# Designing a Minibinder against an Actinomycete Polyketide Cyclase

The target is a polyketide cyclase from Actinomycetes, and the binder is a minibinder of 93 residues.

Target sequence: MGEREYSVWIQAAPNRVWSVYVDPARLPEWQTGRPVVGDLTGPPGSRGSGYTSRRGPLRARTTVVSSDPPRELVTRTEAYFGLAFDVTSVLTERGGGTDLVVRATTHWRPRLAPVGALVEAAILSPREARKELANLKILVEGEESGPSSPGLPLS

Starting binder sequence: SNEQVEETRRRIEALQGDVAELQRAVDAASAANAGDPRKQRIYREIQQMLAIIAFALPIPLADVEDEPDEVAVDDAILEDVDRNLRALRRSLQ

Here is the predicted structure of the unmutated complex.
């Protein structure tokens, strides 16, 4: 069982970051694990909404436990063998952009703790988490400056 | 250090080999006990656990090879996995 915290500053308003971050259909655009997302229930980012995700043999269900748009999202992800992840995401306006702070806590049944620790180290590693947040930053900031750039043929 | 990176790589690769060997052993045990539903349930759980470990091990191996200064898997995690694989091996005889 462990707790990990990661953060990124994104040059975009909290509402813009929120709209991308909470949308399950957008996860494959920035998460490195190439998740297959399905079984969407309820509006994205709303309390009680959820989705399933698959990465290799790992299948999981994510549910929004609480939501205070655009400031705070709490999710729970449950996989088989009793693996669970509780994730709290906080968006704070700072310096004309957004600080996104993600705090993840993992839980496992005692007899499965070594498998859970390996999965946590692999999937929720600092390297993977920072890479995913960097990808999110690039995605959101790219949309802020995309086709409206003055040098593009679309003008 | 390069020596620590190489040691971690070797440990992960050894565990990958152990997983592959255990997968073959469980498959053989399952075939030998096809008429025993209780054992079949146990073997299916072991097979699923081994599949998850086999899926997860390449990720930290790639970290060791690509970004050795930021490898998150530590010796304690690898020792726990190794202990679990040894326990599984004993149960299969």
């Amino acid at each position: 069982m462990g707790e990990r915290e990661y953060s990124v500053w994104i040059q975009a308003a909290p509402n813009r970051v929120w709209s991308v971050y909470v949308d399950p259909a957008r996860l494959p655009e920035w998460q490195t694990g190439r998740p297959v997302v399905g079984d969407l229930t309820g509006p994205p980012g709303s309390r009680g909404s959820g989705y399933t995700s698959r990465r290799g043999p790992l299948r999981a269900r994510t549910t929004v436990v609480s939501s205070d748009p655009p400031r705070e999202l709490v999710t729970r992800t449950e996989a088989y063998f009793g693996l669970a992840f509780d994730v709290t995401s906080v968006l704070t306006e700072r310096g004309g952009g957004t600080d996104l702070v993600v705090r993840a806590t993992t839980h496992w049944r005692p007899r499965l703790a070594p498998v859970g620790a390996l999965v946590e180290a692999a999937i929720l590693s600092p390297r993977e988490a920072r890479k995913e947040l960097a990808n999110l930053k690039i995605l959101v900031e790219g949309e802020e400056s995309g086709p409206s750039s003055p040098g593009l043929p679309l003008s | 250090s390069n020596e620590q990176v190489e040691e971690t790589r070797r440990r992960i690769e050894a565990l990958q080999g152990d997983v592959a060997e255990l997968q073959r052993a469980v498959d053989a045990a399952s075939a030998a006990n096809a008429g025993d539903p209780r054992k079949q349930r146990i073997y299916r759980e072991i097979q699923q656990m081994l599949a998850i470990i086999a899926f997860a091990l390449p990720i930290p191996l790639a970290d060791v090879e690509d970004e050795p200064d930021e490898v998150a898997v530590d010796d304690a995690i690898l020792e726990d996995v190794d202990r679990n694989l040894r326990a599984l091996r004993r149960s299969l005889q």

The site on the target combines two kinds of surface. One is greasy: P114, V115, A117, L118, V119, A121, A122 and L124 along helical segments, with P57, L58, Y80 and F81 nearby. The other is richer in charge, with R127, E128 and R130 close to S125 and P126, and R4 and R55 on strands.

All structures here are modelled, and whether a change helps or hurts binding is a computed prediction that no measurement has confirmed.

Each problem compares a variant with the template, meaning the best design so far. A variant predicted to be better becomes the next template; otherwise the template stays as it is. The first template is the starting binder, for which the modelling finds no reliable placement on the target.

## L57F + D63N

Problem. Two substitutions are made in the binder's helix 2: L57F enlarges a greasy side chain, and D63N removes a negative charge. Are they harmful or helpful together?

Solution. Harmful, apparently: the variant is predicted to bind worse, and the template is kept. Neither the old side chains nor the new ones have a dependable position against the target, so there are no contacts from which to explain the result, or to divide it between the two substitutions.

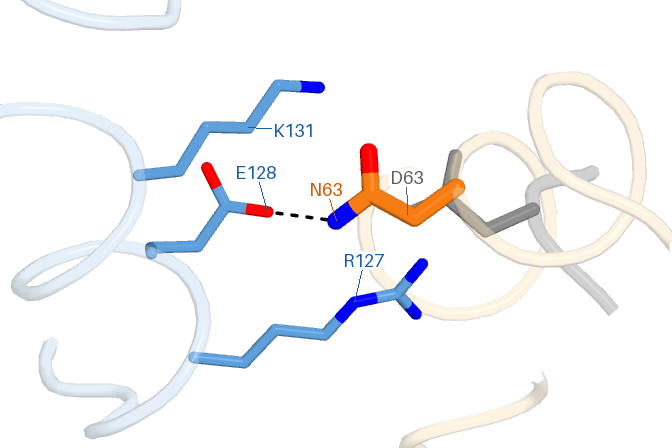
Close-up of L57F + D63N at D63N, with the old binder laid onto the new pose: old side chain gray, new one orange, and the target's R127, E128 and K131 blue. Each close-up shows one of several predicted models, with close polar atoms joined by dashes; only those that persist from model to model count as bonds in the text.

## F55Q

Problem. F55, in helix 2 of the binder, becomes glutamine, so an aromatic ring gives way to a polar amide. Would this make the binder better?

Solution. Probably not; the variant is predicted to be worse, and F55 stays. Again the model offers no trustworthy pose before or after the change. The substitution stands alone, so the decline belongs to it, but no contact shows how it arises.

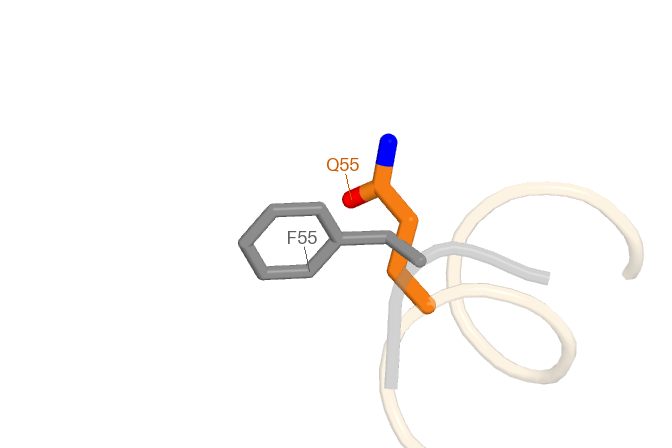
Close-up of F55Q, with the old binder laid onto the new pose and no target residue close enough to be drawn.

## F55M + A56V

Problem. At the same position, F55 now becomes methionine, and its neighbor A56 becomes valine. Good or bad for binding?

Solution. Good, and by a large margin in the predictions; both substitutions enter the template. The binder now has a dependable modelled pose. M55 rests against the target's P57 and L58, and V56 against L118. A likely reason is that greasy side chains suit this greasy part of the target. The two changes arrive together, so neither can claim the gain.

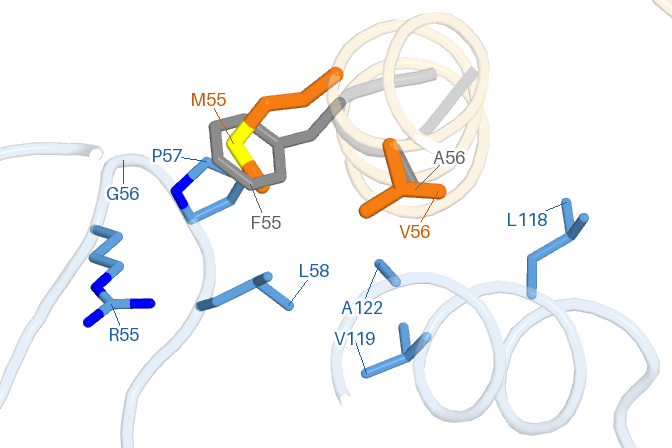
Close-up of F55M + A56V, with the target's R55, G56, P57, L58, L118, V119 and A122.

## P60V

Problem. P60, further along helix 2, becomes valine. A colleague thinks this variant binds the target more poorly than the template. Is that true?

Solution. No, it is predicted to bind far more strongly, and V60 joins the template. P60 has no lasting contact with the target, while V60 lightly meets L118, A121 and A122. Those touches seem modest for so large a gain. Part of it may come from the helix itself, since proline lacks the backbone N–H that a helix normally uses for hydrogen bonding, and valine has it.

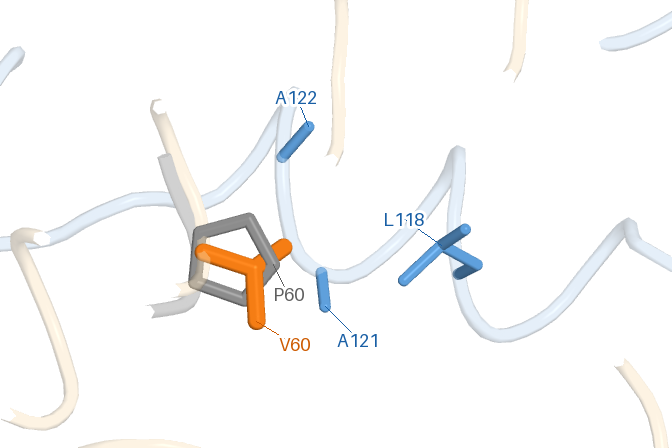
Close-up of P60V, with the target's L118, A121 and A122.

## D66E + E70D

Problem. Two acids trade lengths: D66, in helix 2, gains a carbon as glutamate, and E70, in the loop that follows, loses one as aspartate. Is the pair harmful or helpful?

Solution. Harmful, apparently, with a large predicted loss; the template keeps D66 and E70. E66 preserves the contact and salt bridge that D66 makes with the target's R127. E70 starts with a salt bridge to R130, a contact with P126 and a hydrogen bond from its backbone to R4; D70 retains only the last. The shorter side chain may not reach R130, which makes E70D the likelier culprit, though the pair is not separated.

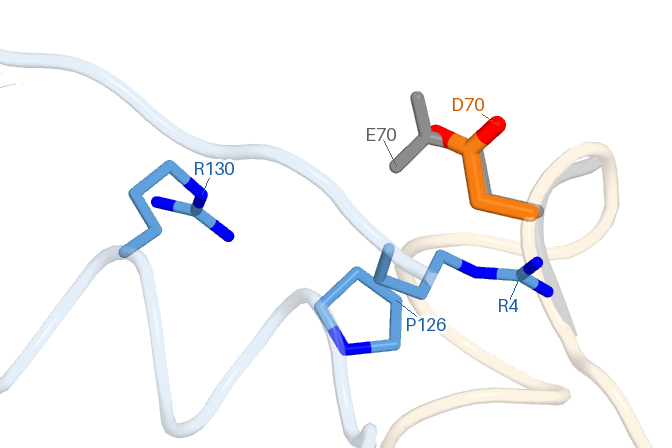
Close-up of D66E + E70D at E70D, with the target's R4, P126 and R130.

## I42K

Problem. I42, near the start of the binder's helix 2, becomes lysine, turning a greasy side chain into a positively charged one. Would this make the binder better?

Solution. Probably not; it looks far worse in the predictions, and I42 remains. The dependable pose disappears. Because I42 has no lasting contact with the target to begin with, the interface does not explain the damage. Lysine may disturb the binder's own packing, but that is only a guess.

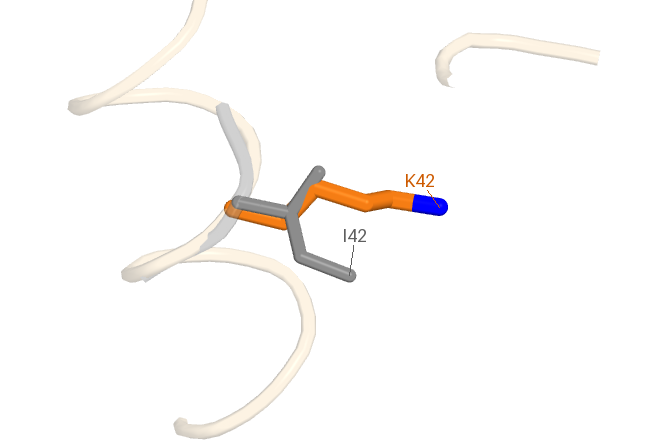
Close-up of I42K, with the variant laid onto the earlier design's pose and no target residue close enough to be drawn.

## D66M + E67D

Problem. D66 becomes methionine, losing its charge, while E67, the next residue and the first in the loop, shortens to aspartate. Good or bad for binding?

Solution. Bad, with a large predicted loss; the template is unchanged. In the template, D66 forms a salt bridge with the target's R127, and E67 forms one with R130 while lying against P126 and R127. The variant has no reliable pose, so neither set of contacts can be counted on. Methionine cannot form a salt bridge, which may contribute, but the share of each substitution is unknown.

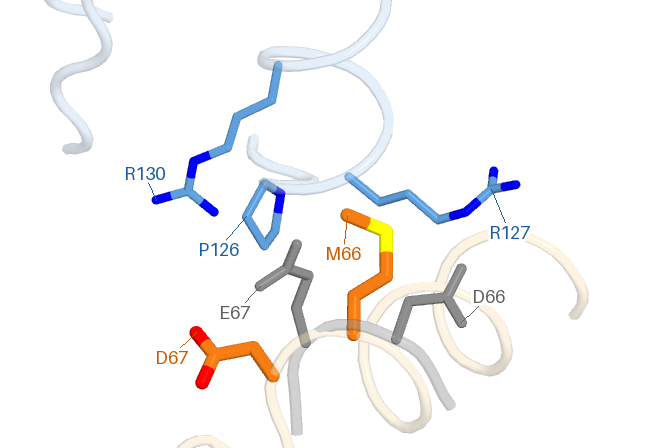
Close-up of D66M + E67D, with the variant laid onto the earlier design's pose and the target's P126, R127 and R130.

## Q48G + D63N

Problem. In helix 2, Q48 loses its side chain as glycine, and D63 becomes its neutral counterpart, asparagine. A colleague thinks this variant binds more poorly than the template. Is that true?

Solution. Yes, your colleague is right, as far as the predictions go: the variant is worse, and the template stands. G48 gives up the contact Q48 has with the target's Y80. D63 hydrogen-bonds to S125 and to the backbone of R127; N63 bonds instead to S125, R127 and the backbones of A121 and A122. Nearby, V60 gains A121, but A62 loses R127 and E67 loses P126. Extra hydrogen bonds evidently do not rescue the pair, perhaps because asparagine lacks the negative charge that suits a surface rich in arginine.

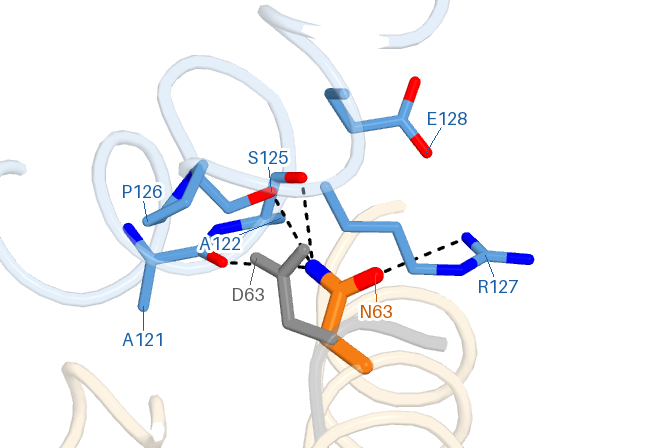
Close-up of Q48G + D63N at D63N, with the target's A121, A122, S125, P126, R127 and E128.

## I59F + E67I

Problem. I59, in helix 2, becomes the bulkier phenylalanine, and E67, in the loop, becomes greasy isoleucine. Are these substitutions harmful or helpful?

Solution. Harmful, apparently, and the predicted loss is large; neither is kept. I67 still lies against the target's P126 and R127, but an uncharged side chain cannot keep E67's salt bridge with R130. F59 leaves A122 for E128, and D63 loses both P126 and its bond to the backbone of R127. The missing charge is a plausible cause, but I59F may share the blame.

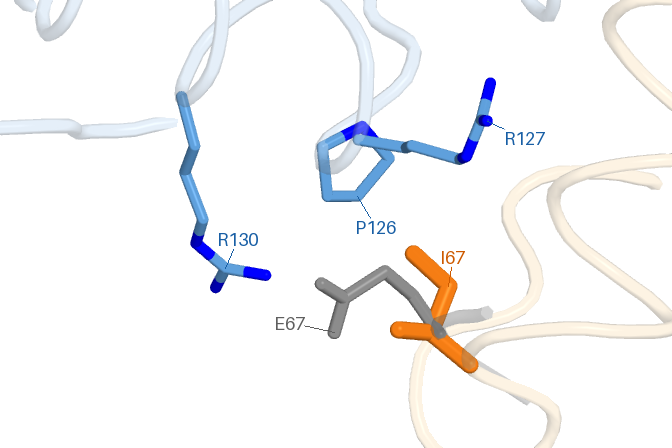
Close-up of I59F + E67I at E67I, with the target's P126, R127 and R130.

## A62V + D63N

Problem. D63N returns, this time beside A62V, a small enlargement in helix 2. Would the pair make the binder better?

Solution. Probably not; it looks worse in the predictions, and A62 and D63 stay. V62 meets the target's R127 more weakly than A62 does. N63 bonds to R127 and to the backbones of A121 and A122, but gives up S125 and P126. Elsewhere, I52 loses L58, E67 loses P126 and I77 loses L118. The lost charge at 63 may again matter, though A62V clouds the comparison.

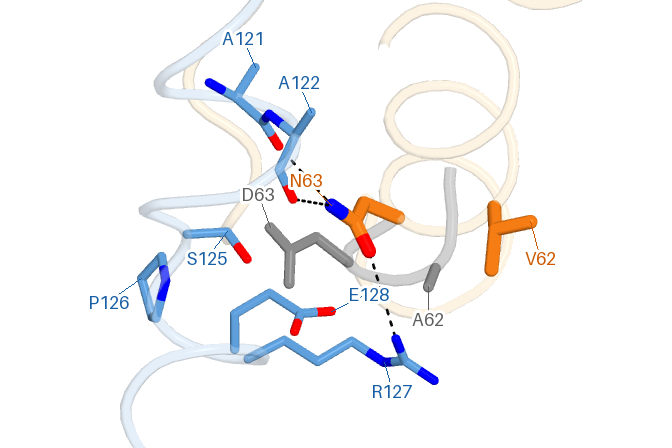
Close-up of A62V + D63N, with the target's A121, A122, S125, P126, R127 and E128.

## M49V + M55Q

Problem. Two methionines in helix 2 change: M49 to the shorter valine, M55 to polar glutamine. Good or bad for binding?

Solution. Bad, according to the predictions; the template keeps both methionines. V49 has a weaker hold on the target's V115. Q55 stays against P57 and L58 and even adds a hydrogen bond to the backbone of R55. Meanwhile E67 loses R127 and I77 loses L118. Glutamine's polarity may cost something on this greasy patch, but M49V could equally be responsible.

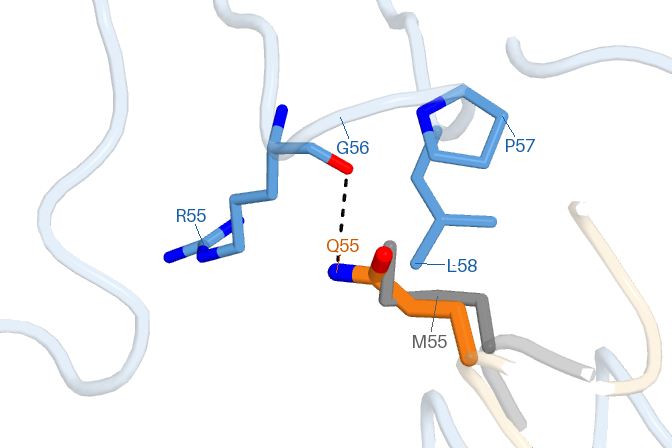
Close-up of M49V + M55Q at M55Q, with the target's R55, G56, P57 and L58.

## E67K + V73M

Problem. In the loop after helix 2, E67 reverses its charge to become lysine, and V73 becomes the longer methionine. A colleague thinks the variant binds more poorly than the template. Is that true?

Solution. Yes, your colleague is right; the predicted loss is large, and the template stays. E67 has a salt bridge with the target's R130 and contacts with P126 and R127, while V73 only grazes A121. The variant has no dependable pose. Lysine would probably repel the nearby arginines, making E67K the likelier cause, though V73M is not tested apart from it.

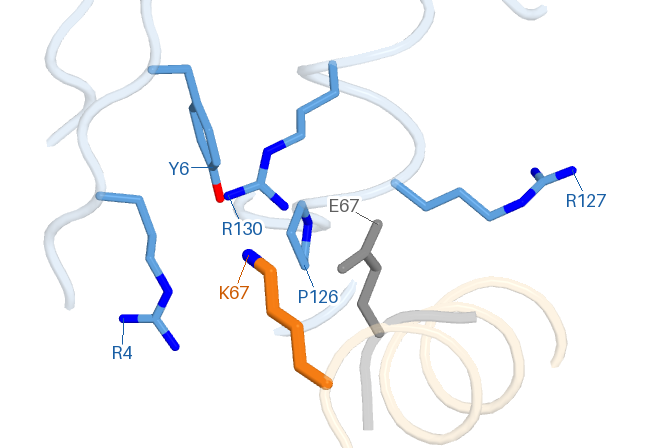
Close-up of E67K + V73M at E67K, with the variant laid onto the earlier design's pose and the target's R4, Y6, P126, R127 and R130.

## A72I

Problem. A72, in the loop between helices 2 and 3, becomes isoleucine, a much larger greasy side chain. Harmful or helpful?

Solution. Neither, apparently: predicted binding is about the same, and the template keeps A72. The alanine only brushes the target's R4, whereas I72 settles against R4, A121 and L124. At the same time, I77 loses L118. The new greasy contact may be offset by that loss.

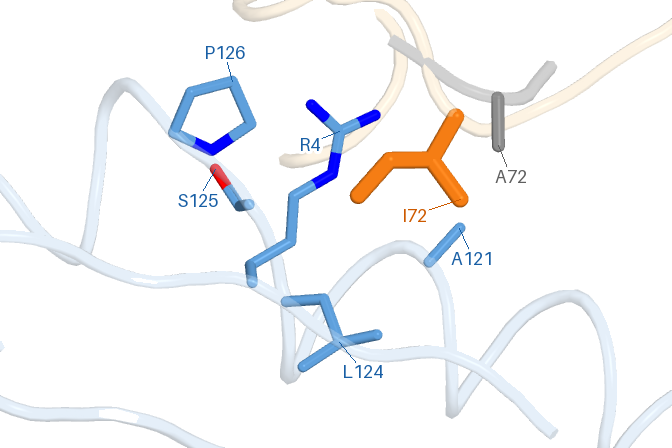
Close-up of A72I, with the target's R4, A121, L124, S125 and P126.

## I52S + V73L

Problem. I52, in helix 2, becomes small, polar serine, and V73, in the loop, becomes leucine. Would this make the binder better?

Solution. Probably not; it looks far worse in the predictions, and the template is kept. I52 nestles among the target's P57, L58 and F81, while V73 has only a faint contact with A121. The variant's pose is unreliable. Serine is a poor match for greasy neighbors, so I52S is the likelier cause, but V73L cannot be cleared.

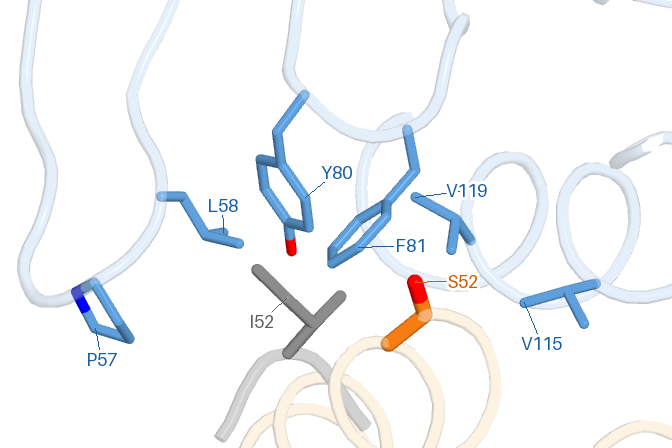
Close-up of I52S + V73L at I52S, with the target's P57, L58, Y80, F81, V115 and V119.

## I52V + V60F

Problem. Both substitutions stay greasy: I52 shrinks to valine, and V60 grows to phenylalanine, both in helix 2. Good or bad for binding?

Solution. Bad, with a large predicted loss; neither is adopted. V52 keeps the target's P57 and L58 but exchanges F81 for Y80. F60 presses more firmly than V60 on L118, A121 and A122. I53 gains L118 and A72 gains L124, yet L57 loses L118 and I59 loses A122. The bulky ring may push its neighbors out of place, though I52V may also contribute.

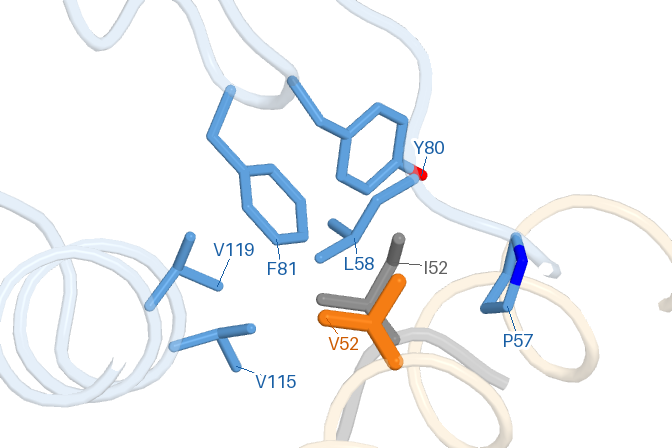
Close-up of I52V + V60F at I52V, with the target's P57, L58, Y80, F81, V115 and V119.

## A72I + N84K

Problem. A72I reappears, now with N84K, which puts a positive charge on the binder's helix 3. A colleague thinks this variant binds more poorly than the template. Is that true?

Solution. No, it is predicted to bind more strongly, and both substitutions enter the template. I72 again reaches the target's R4, A121 and L124. K84 rests against P114, just as N84 does. Since A72I alone leaves the prediction about level, the improvement seems to need N84K, alone or in combination, but the contacts do not show why.

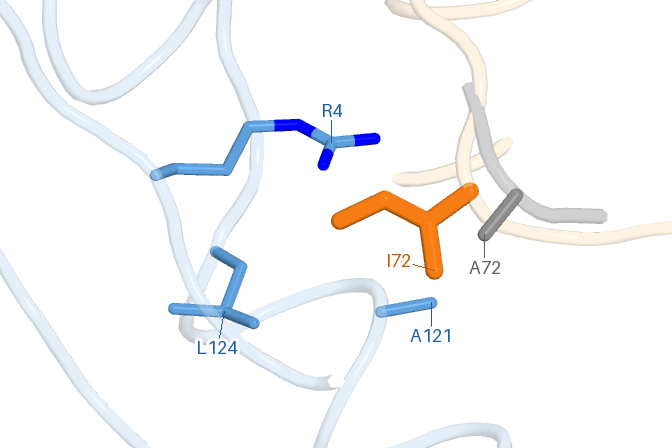
Close-up of A72I + N84K at A72I, with the target's R4, A121 and L124.

## Q48E

Problem. Q48, in helix 2, becomes glutamate, nearly the same in size but negatively charged. Harmful or helpful?

Solution. Neither, apparently: predicted binding is about the same, and Q48 stays. Q48 lightly meets the target's P57 and Y80. E48 hydrogen-bonds to Y80 and sits closer against it, while the binder's D80 loses its contact with P114. The gain and the loss may roughly cancel.

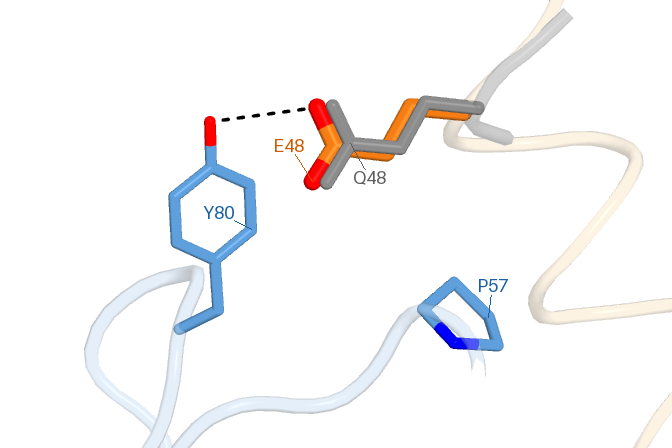
Close-up of Q48E, with the target's P57 and Y80.

## The final design

The best design is therefore the template carrying F55M, A56V, P60V, A72I and N84K. It is predicted to bind far better than the starting binder, with a confident modelled interface.

Final binder sequence: SNEQVEETRRRIEALQGDVAELQRAVDAASAANAGDPRKQRIYREIQQMLAIIAMVLPIVLADVEDEPDEVIVDDAILEDVDRKLRALRRSLQ

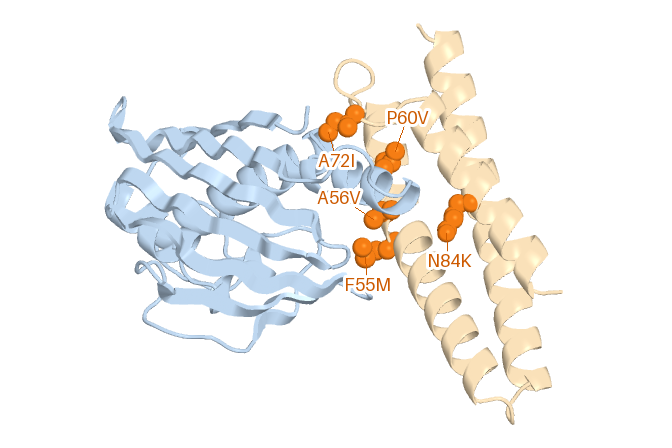
The whole final complex, with the target pale blue, the binder pale orange, and the side chains that differ from the start shown as orange spheres.

## What this target wants from a binder

The predictions favor a greasy face on helix 2. M49 and I53 meet the target's V115, I52 and M55 cover P57 and L58, and V56 and L57 meet L118. Polar replacements look unwise here: glutamine at 55 fares worse both alone and in a pair, and serine at 52 belongs to a losing pair. Bulk is no sure remedy, since phenylalanine at 59 or 60 also appears only in losing pairs. At 60, valine is strongly preferred to proline.

Where the helix runs into the loop, the predictions favor acids facing arginines: D66 toward R127, and E67 and E70 toward R130. Length seems to matter as well as charge, because aspartate at 67 or 70 comes with large losses. Lysine or isoleucine at 67 does too, though every one of these changes has a partner. D63 is best left as aspartate; asparagine is worse in each pair that contains it.

Some positions are more forgiving. Isoleucine at 72 and glutamate at 48 are roughly neutral alone, and lysine at 84 is favored alongside I72. Finally, I42 is a reminder to look beyond the interface: it has no steady contact with the target, yet lysine there is predicted to be very costly.